# Designing a minibinder against a Corynebacterium DUF3806 domain-containing protein

Target sequence: MENSDAPRILALADDEREWLAARLTAAAKAGLLADQEALIDSFDGSRDDWHARPLGERGSAAMLVNIYGAAFGQLLSEEFDLEWCVVEREGTDQIGLYGAAGRLVFFPLQTVAQRWEDPAQRSLADLLAQARESLRAVQGEG

Starting binder: SRVEEFRRKALEILRRASNGEDVTEEEVEDLLSEVSEETRRAYPGLYAALKALLKVMEGGGRLEVDEEDDDVLITIYLGPNFLFR

Here is the predicted structure of the unmutated complex.
Amino acid sequence: MENSDAPRILALADDEREWLAARLTAAAKAGLLADQEALIDSFDGSRDDWHARPLGERGSAAMLVNIYGAAFGQLLSEEFDLEWCVVEREGTDQIGLYGAAGRLVFFPLQTVAQRWEDPAQRSLADLLAQARESLRAVQGEG
Amino acid sequence: SRVEEFRRKALEILRRASNGEDVTEEEVEDLLSEVSEETRRAYPGLYAALKALLKVMEGGGRLEVDEEDDDVLITIYLGPNFLFR
């Protein structure tokens, strides 16, 4: 079955903007926006500590993971001149990053959430390197 | 017509990738190895999309494209289990 509906790139609504700003504020207070090594080390350590707990003793990581996802996205948005947006596709909306120059879309929150659950426990550093290579491949050609 | 053959092959690969169909790194690399400077200038968006597809596949992710008039919108997913809800 082919789907010809293209995604729509929308501005953040007020509640989405406030939600994101709260996560970025928390990231800034934790020093995660200062440099990438701070972000990488904090993510890797927090993820490993959380998973080292017995299953019955783990709390929800959702807020923390989204703080790291917002920080990860913010770092890339500044590096590649991307804008926070909402991507609407097939009746669903997701916060993402849009690059008008390269006409690209990327979902840092979901990407980092996936890395949090990576059974191989690969470092955020490798994900950041992969993201940069992918973004460079697109933006350098536009 | 090498330029137009590239366009046809690139769109076929990118459409398969967007639909979740099997695409191999080898076939993407083979097509990229055929690209001339003339082809890159004629279809820079498709060229960029193929290069991005290769990088995403190397990391276990996926890429979708959506055709618009004379260009493409490229969506990058950096992980094999990513679900767009």
């Amino acid at each position: 079955m082919e789907n010809s509906d293209a995604p729509r790139i929308l501005a953040l609504a007020d509640d989405e903007r406030e939600w994101l700003a709260a996560r970025l504020t928390a990231a800034a207070k934790a020093g995660l926006l200062a440099d990438q090594e701070a972000l990488i080390d904090s993510f890797d350590g927090s993820r490993d500590d959380w998973h080292a707990r017995p299953l019955g003793e783990r709390g929800s990581a959702a807020m923390l993971v989204n703080i790291y996802g917002a920080a990860f996205g913010q770092l890339l948005s500044e590096e590649f001149d991307l804008e926070w947006c909402v991507v609407e596709r097939e009746g669903t909306d997701q916060i993402g990053l849009y690059g008008a120059a390269g006409r690209l879309v990327f979902f840092p929150l979901q990407t980092v959430a996936q890395r949090w659950e990576d059974p191989a426990q690969r470092s955020l550093a490798d994900l950041l390197a992969q993201a940069r290579e992918s973004l460079r491949a697109v933006q350098g050609e536009g | 017509s090498r330029v137009e053959e590239f366009r046809r092959k690139a769109l076929e690969i990118l459409r398969r990738a967007s639909n979740g169909e099997d695409v191999t790194e080898e076939e993407v690399e083979d097509l990229l190895s055929e690209v001339s400077e003339e082809t890159r200038r004629a279809y820079p968006g498709l060229y960029a999309a193929l290069k991005a597809l290769l990088k995403v596949m190397e990391g276990g992710g996926r890429l979708e494209v959506d055709e618009e008039d004379d260009d493409v919108l490229i969506t990058i997913y950096l992980g094999p289990n990513f679900l767009f809800r």

All structures and binding effects described here are computed predictions, not laboratory measurements.

1. Binder Asp66, on strand 1, rests against target Ala6 and Pro7 and forms a salt bridge with target Arg89, while binder Glu68 pairs with target Arg103. How do D66F and E68D compare with the parent, the best design so far? The mutant ties in silico and is set aside. Phe66 lies against all of its predecessor's partners, and the shorter Asp68 only grazes target Asn3. Nonpolar contact may offset the lost salt bridges.

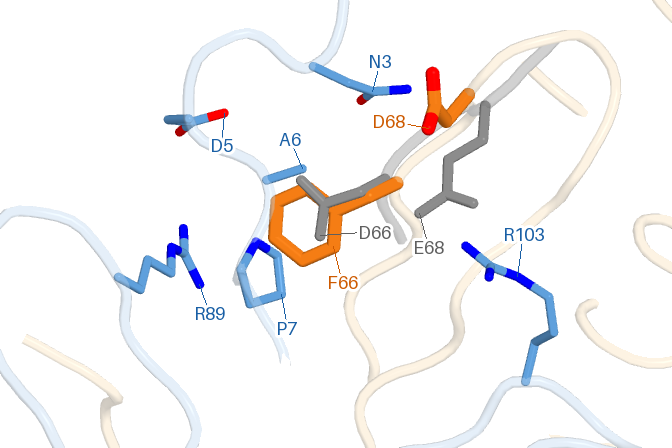
D66F and E68D near target Ala6, Pro7, Arg89 and Arg103, with old side chains gray, new ones orange and target residues blue. Throughout, dashed lines are the polar contacts of just the one model drawn; some don't hold up in repeat predictions, and the text doesn't count them.

2. Binder Lys55, in helix 4, leans on target Glu133. What happens with K55R plus D66E, at the strand position facing target Ala6, Pro7 and Arg89? This mutant underperforms in silico. Arg55 still meets Glu133, but Glu66 keeps only Ala6, so lost contact at 66 may be responsible.

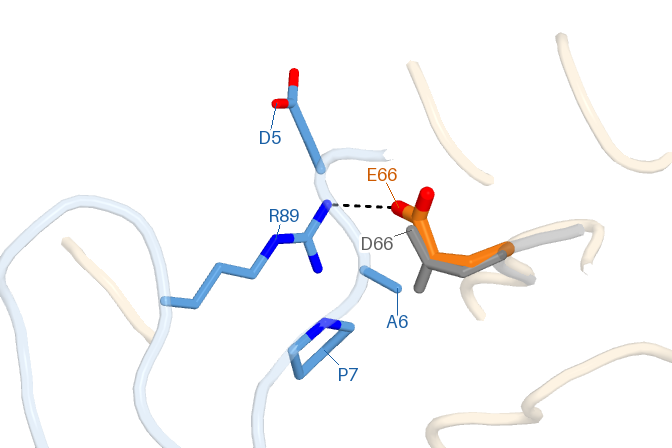
D66E beside target Ala6, Pro7 and Arg89.

3. Binder Val72, on strand 2, brushes target Arg103, and Pro80, in the following loop, brushes target Gln114. What do V72G and P80G do? They underperform in silico, with no reliable binding arrangement. Glycine loosens a backbone, so the original residues may matter more for shape than for contact.

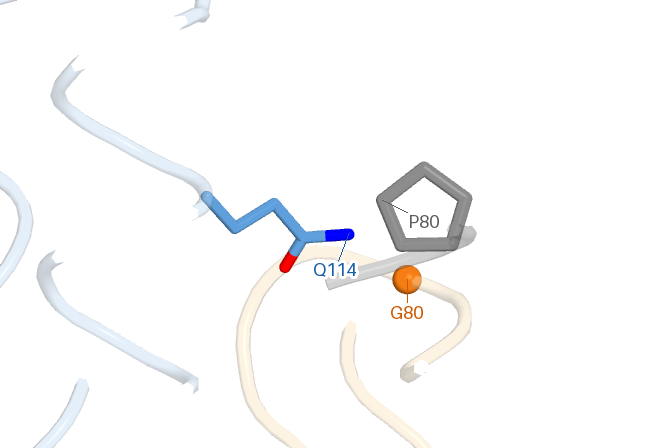
P80G near target Gln114.

4. Binder Ala48, in helix 4, touches target Val138, while loop residue Leu83 has no lasting partner. How do A48F and L83Y fare? The pair underperforms in silico and cannot be placed with confidence. A rigid ring at 48 might crowd the target helix, though neither substitution is tested alone.

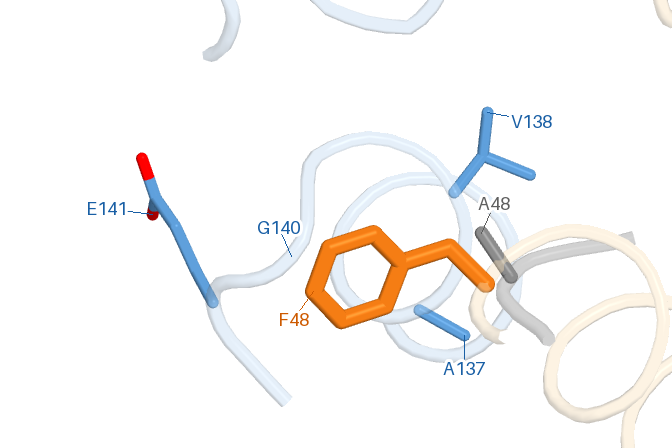
A48F near target Ala137, Val138 and Glu141.

5. Binder Ala48 meets target Val138, Val56 skims target Gln130 and Ser134, and loop residue Leu78 nestles among target Phe106, Thr111, Gln130 and Ala131. What follows from A48V, V56I and L78A? In silico, the mutant underperforms. The binder shifts, and although Val48 adds target Ser134, Ile56 loses touch and Ala78 scarcely reaches Gln130. Emptying the leucine's niche is the likeliest cost.

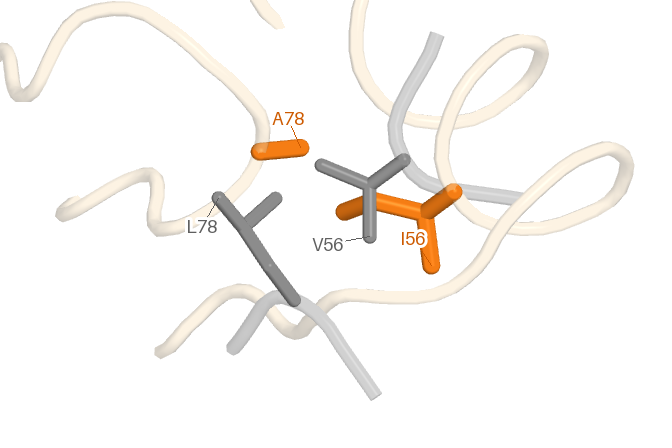
L78A and V56I with the parent overlaid on the mutant, and no target residue near enough to draw.

6. In the binder's last loop, Phe84 lies against target Gln94 and Phe107, and Arg85 has no stable contact. What about F84Y with R85M? The mutant matches the parent in silico and is not kept. Neither new residue settles on the target, suggesting that this tail contributes little here.

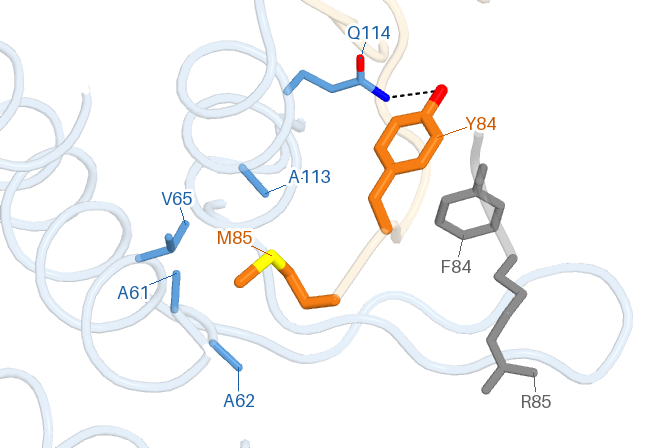
F84Y and R85M near target Ala62, Val65 and Gln114, with the parent overlaid on the mutant.

7. What if F84Y, at the ring facing target Gln94 and Phe107, comes with A48R, opposite target Val138? This combination outperforms the parent in silico and replaces it. Arg48 keeps Val138, and Tyr84 adds target Arg89 to the old ring's partners. Since F84Y brought no gain in mutant 6, its value may depend on context.

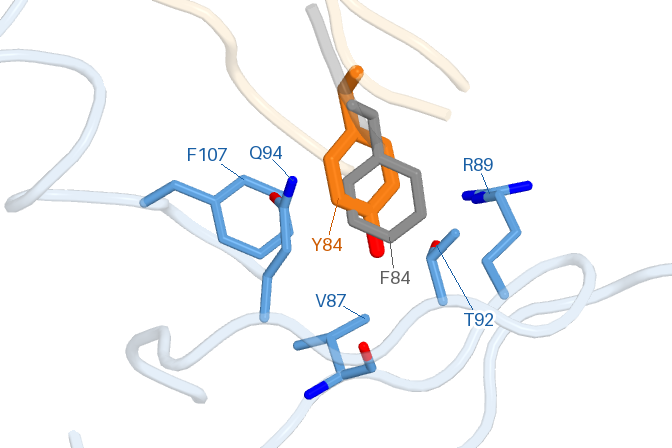
F84Y among target Arg89, Gln94 and Phe107.

8. In binder helix 4, Lys55 now only skims target Glu133, Ser134 and Ala137, and Gly59 skims target Gln130. How do K55P and G59A perform? They outperform the parent in silico and are carried forward. Pro55 sits on Ala137, Ala59 contacts Gln130 and hydrogen-bonds to it through the backbone, and binder Ala52 and Val56 also engage the target helix. Compact side chains probably let the helices nest.

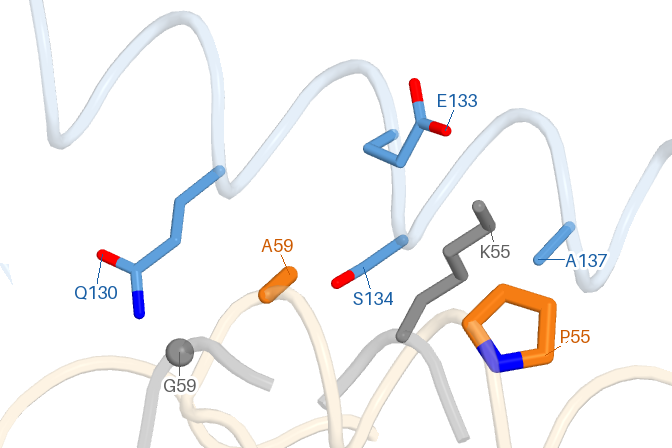
K55P and G59A facing target Gln130, Glu133, Ser134 and Ala137.

9. Binder Ala52 touches target Ala137 and Val138, and Leu73, on strand 2, covers target Pro7, Tyr98 and Val105. What comes of A52M and L73Q? The mutant underperforms badly in silico. It docks differently, with Met52 retaining only Val138 and Gln73 meeting target Arg103. A polar amide probably suits the leucine's greasy patch poorly, and methionine may push the helices apart.

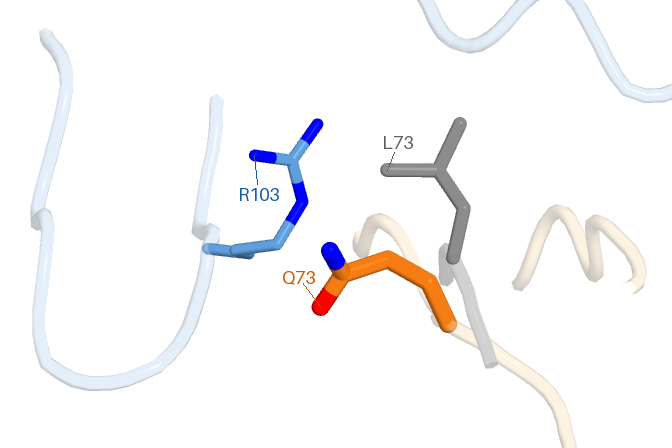
L73Q near target Arg103, with the parent overlaid on the mutant.

10. Binder Arg48 hydrogen-bonds to the backbone of target Gly102, Tyr77 on strand 2 rests on target Phe107, and loop residue Phe82 grazes target Gln114. What do R48A, Y77D and F82G bring? The mutant outperforms in silico and becomes the parent. In a shifted arrangement, Ala48 touches target Val138, and Asp77 keeps Phe107 while adding a salt bridge to target Arg89 and a hydrogen bond to target Gln110. The Gly82 backbone bonds to Gln114. These polar links plausibly explain the gain.

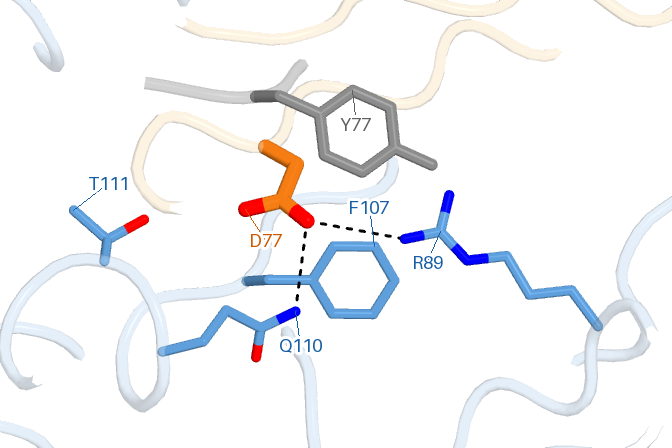
Y77D among target Arg89, Phe107 and Gln110.

11. Binder Pro55 now presses on target Glu133 and Ser134, and Leu73 on target Pro7, Arg103, Leu104 and Val105. How do P55A and L73M compare? They underperform severely in silico, leaving the binder's position uncertain. Leucine's branched shape may matter as well as its greasiness, but losing the proline could also be the cause.

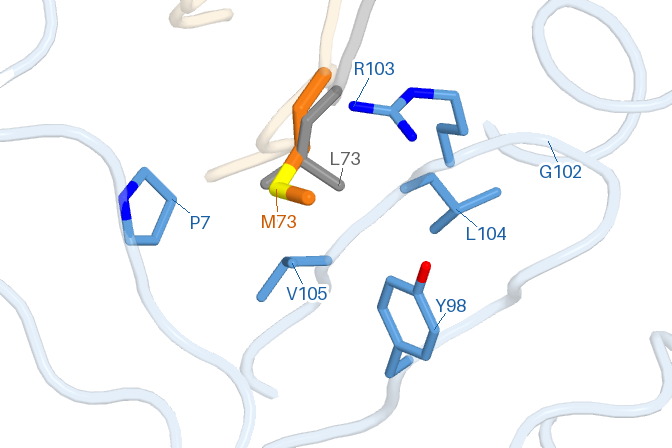
L73M near target Pro7, Tyr98, Arg103 and Val105.

12. On binder strand 1, Glu64 pairs with target Arg89 and Val65 has no regular partner, while Leu78 lies among target Phe106, Thr111, Leu127 and Ala131. What is the effect of E64I, V65A and L78I? In silico the mutant underperforms by a wide margin, and no dependable complex emerges. A lost salt bridge, a weakened binder core or isoleucine's different branching could each contribute.

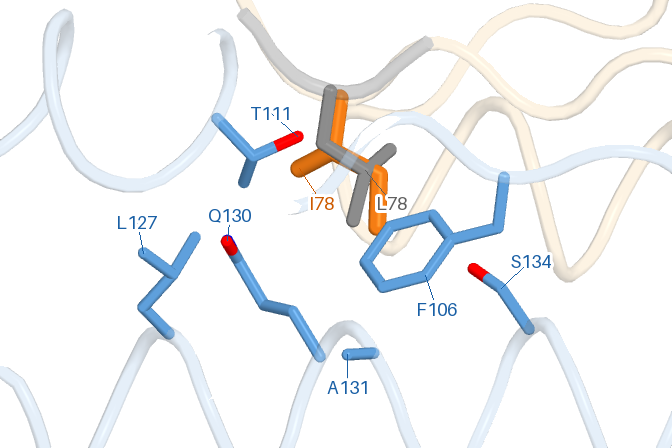
L78I among target Phe106, Thr111, Leu127 and Ala131.

13. Binder Ser18, in helix 1, makes no lasting contact, Glu58 in helix 4 sits near the like-charged target Glu133, and Asp66 touches target Ala6 and Pro7. Where do S18T, E58R and D66T lead? This mutant outperforms the parent in silico and takes its place. Thr18 remains unengaged, Thr66 keeps the same partners, and Arg58 lightly touches Glu133 and target Gln130. Relief of charge repulsion is a reasonable, though unisolated, explanation.

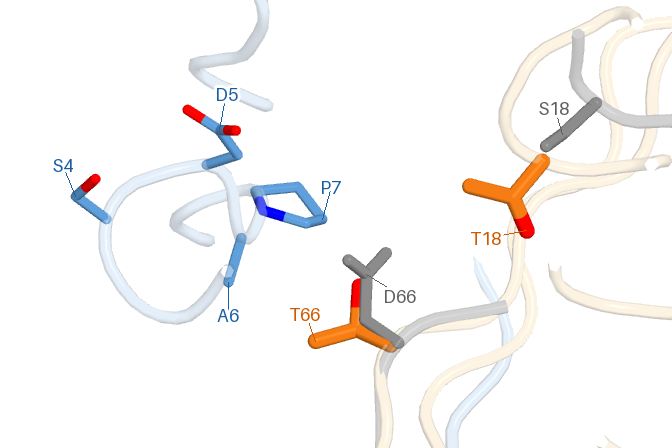
D66T and S18T, with target Asp5, Ala6 and Pro7.

14. Binder Ile74 and Ile76 pair strand 2 with the backbone of target Arg103 and Val105. Ile74, like Ala48, touches target Val138, and Ile76 touches target Leu104, Phe106 and Ser134. How do A48F, I74E and I76F fare? The mutant underperforms heavily in silico, without a trustworthy placement. A charge and added bulk probably disrupt this close nonpolar fit.

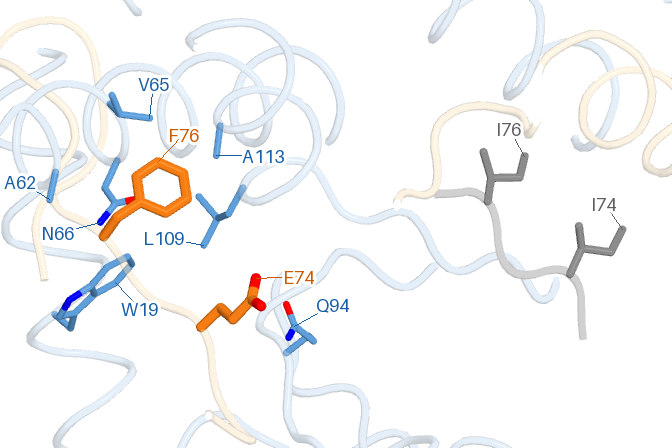
I74E and I76F overlaid on the parent's arrangement, with target Trp19, Val65, Gln94 and Leu109 drawn.

15. Binder Glu64 pairs with target Arg89, and Tyr84 now lies against target Trp19, Leu109 and Gln110, hydrogen-bonding to the backbone of target Ile95. What happens with E64R and Y84W? The result underperforms sharply in silico. Arg64 faces a like charge, Trp84 merely brushes target Gln94, and binder Asp77 loses its bond to Gln110. Repulsion and the missing hydroxyl are both plausible causes.

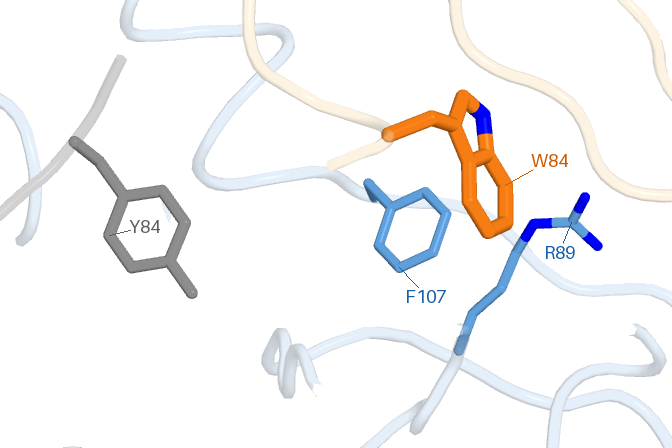
Y84W near target Arg89 and Phe107, with the parent overlaid on the mutant.

16. Binder Lys51, in helix 4, grazes target Ala137, and Ile76 contacts target Leu104, Phe106 and Ser134. What do K51R and I76V do? In silico they draw level with the parent, which is retained. Arg51 rests on Ala137 and target Gly140, while Val76 gives up Ser134 but preserves the strand pairing. A slightly smaller branched residue seems tolerable at 76.

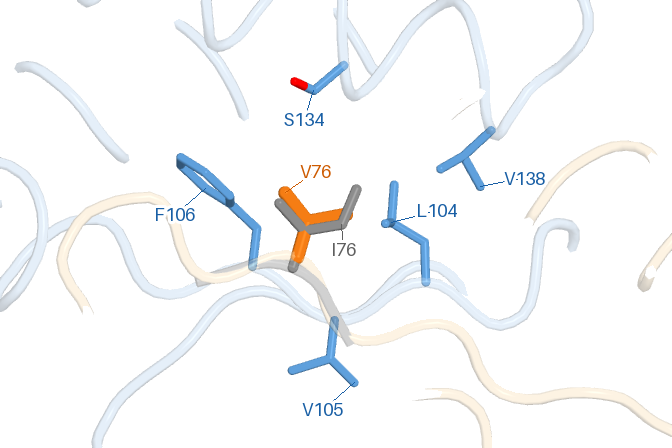
I76V near target Leu104, Phe106 and Ser134.

17. Binder Asp77 touches target Phe107 and bonds to target Gln110, while Tyr84 bonds to the backbone of target Ile95. How do D77N and Y84F compare? They underperform drastically in silico. Asn77 only skims target Thr111 and Gln114, Phe84 disengages, and binder Leu78 and Gly79 lose their backbone bonds to Thr111. The carboxylate, the hydroxyl or both seem to secure this loop.

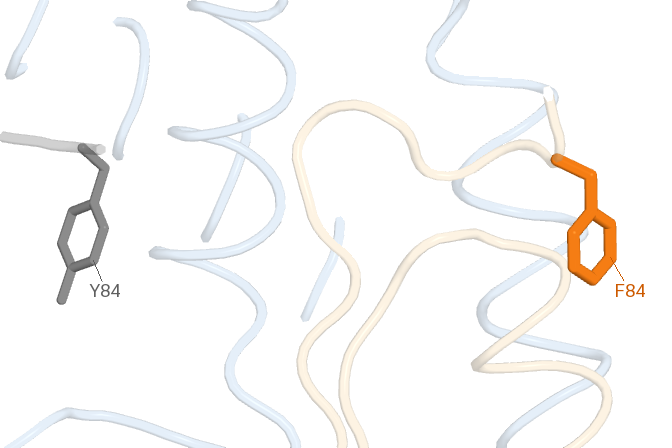
Y84F with the parent overlaid on the mutant, and no target residue within drawing range.

18. Binder Ile76 sits on target Leu104, Phe106 and Ser134, while Pro80 brushes target Gln114 and Leu83 brushes target Gln110 and Ala113. What results from I76M, P80E and L83K? The mutant underperforms greatly in silico. Met76 keeps its partners and Glu80 still grazes Gln114, but Lys83 loses contact, Asp77 its bond to Gln110, and Leu78 its hold on target Phe106. Removing the proline may unsettle the loop, consistent with mutant 3.

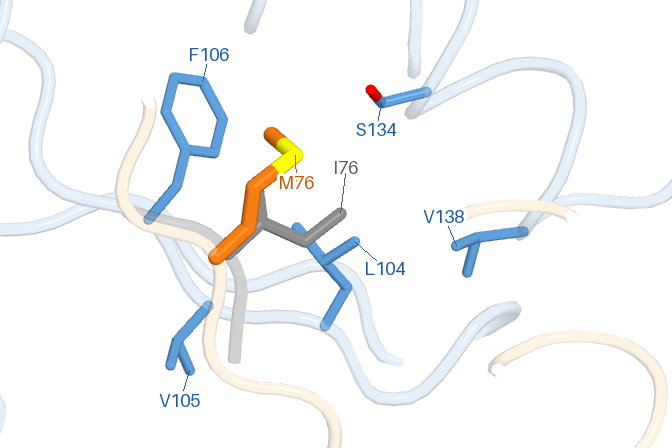
I76M near target Leu104, Phe106 and Ser134.

19. Binder Leu73 covers target Pro7, Arg103 and Val105, Thr75 touches target Val105 and Phe107, and the Gly79 backbone bonds to target Thr111. What about L73M, T75R and G79T? In silico, this mutant underperforms by far. Met73 leaves Pro7 and Val105, Arg75 bonds to target Gln94 but approaches the positive target Arg89, and Thr79 touches Thr111 without the backbone bond. Each change could carry a cost.

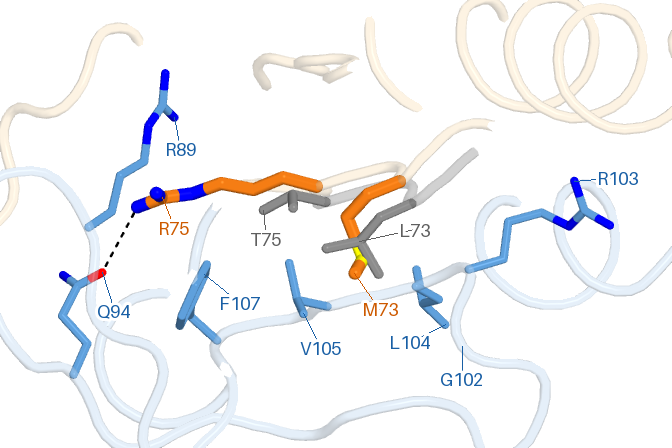
L73M and T75R near target Arg89, Gln94, Arg103, Val105 and Phe107.

Mutant 13 is the best design overall, far outperforming the start in silico with a confidently predicted interface. It carries S18T, K55P, E58R, G59A, D66T, Y77D, F82G and F84Y.

Final binder: SRVEEFRRKALEILRRATNGEDVTEEEVEDLLSEVSEETRRAYPGLYAALKALLPVMRAGGRLEVTEEDDDVLITIDLGPNGLYR

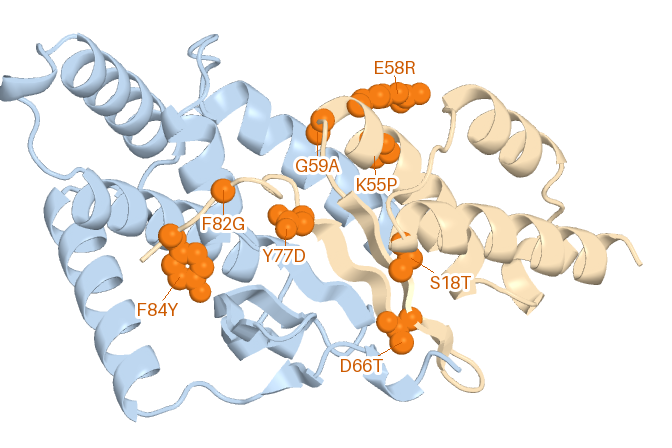
The final complex, with the target pale blue, the binder pale orange and side chains differing from the start as orange spheres.

The predictions favor a binder strand paired with target Arg103 to Val105 and lined with branched nonpolar residues: Leu73 against target Pro7 and Val105, Ile74 against target Val138, and isoleucine or valine at 76 against target Leu104 and Phe106. Binder Leu78 fills the niche by target Phe106 and Ala131. Facing the target helix from Gln130 to Val138, compact Ala48, Pro55 and Ala59 are favored, without an acid at 58.

Around these, the models favor binder Glu64 opposite target Arg89, Asp77 bonded to target Gln110, a loop with Gly79, Pro80 and Gly82 along target Thr111 and Gln114, and Tyr84 reaching the backbone of target Ile95. They argue against positive charge near target Arg89, polar replacements at binder 73 and 74, methionine at 73, and bulky rings at 48 or 76. Because every mutant combines substitutions, each preference is an inference.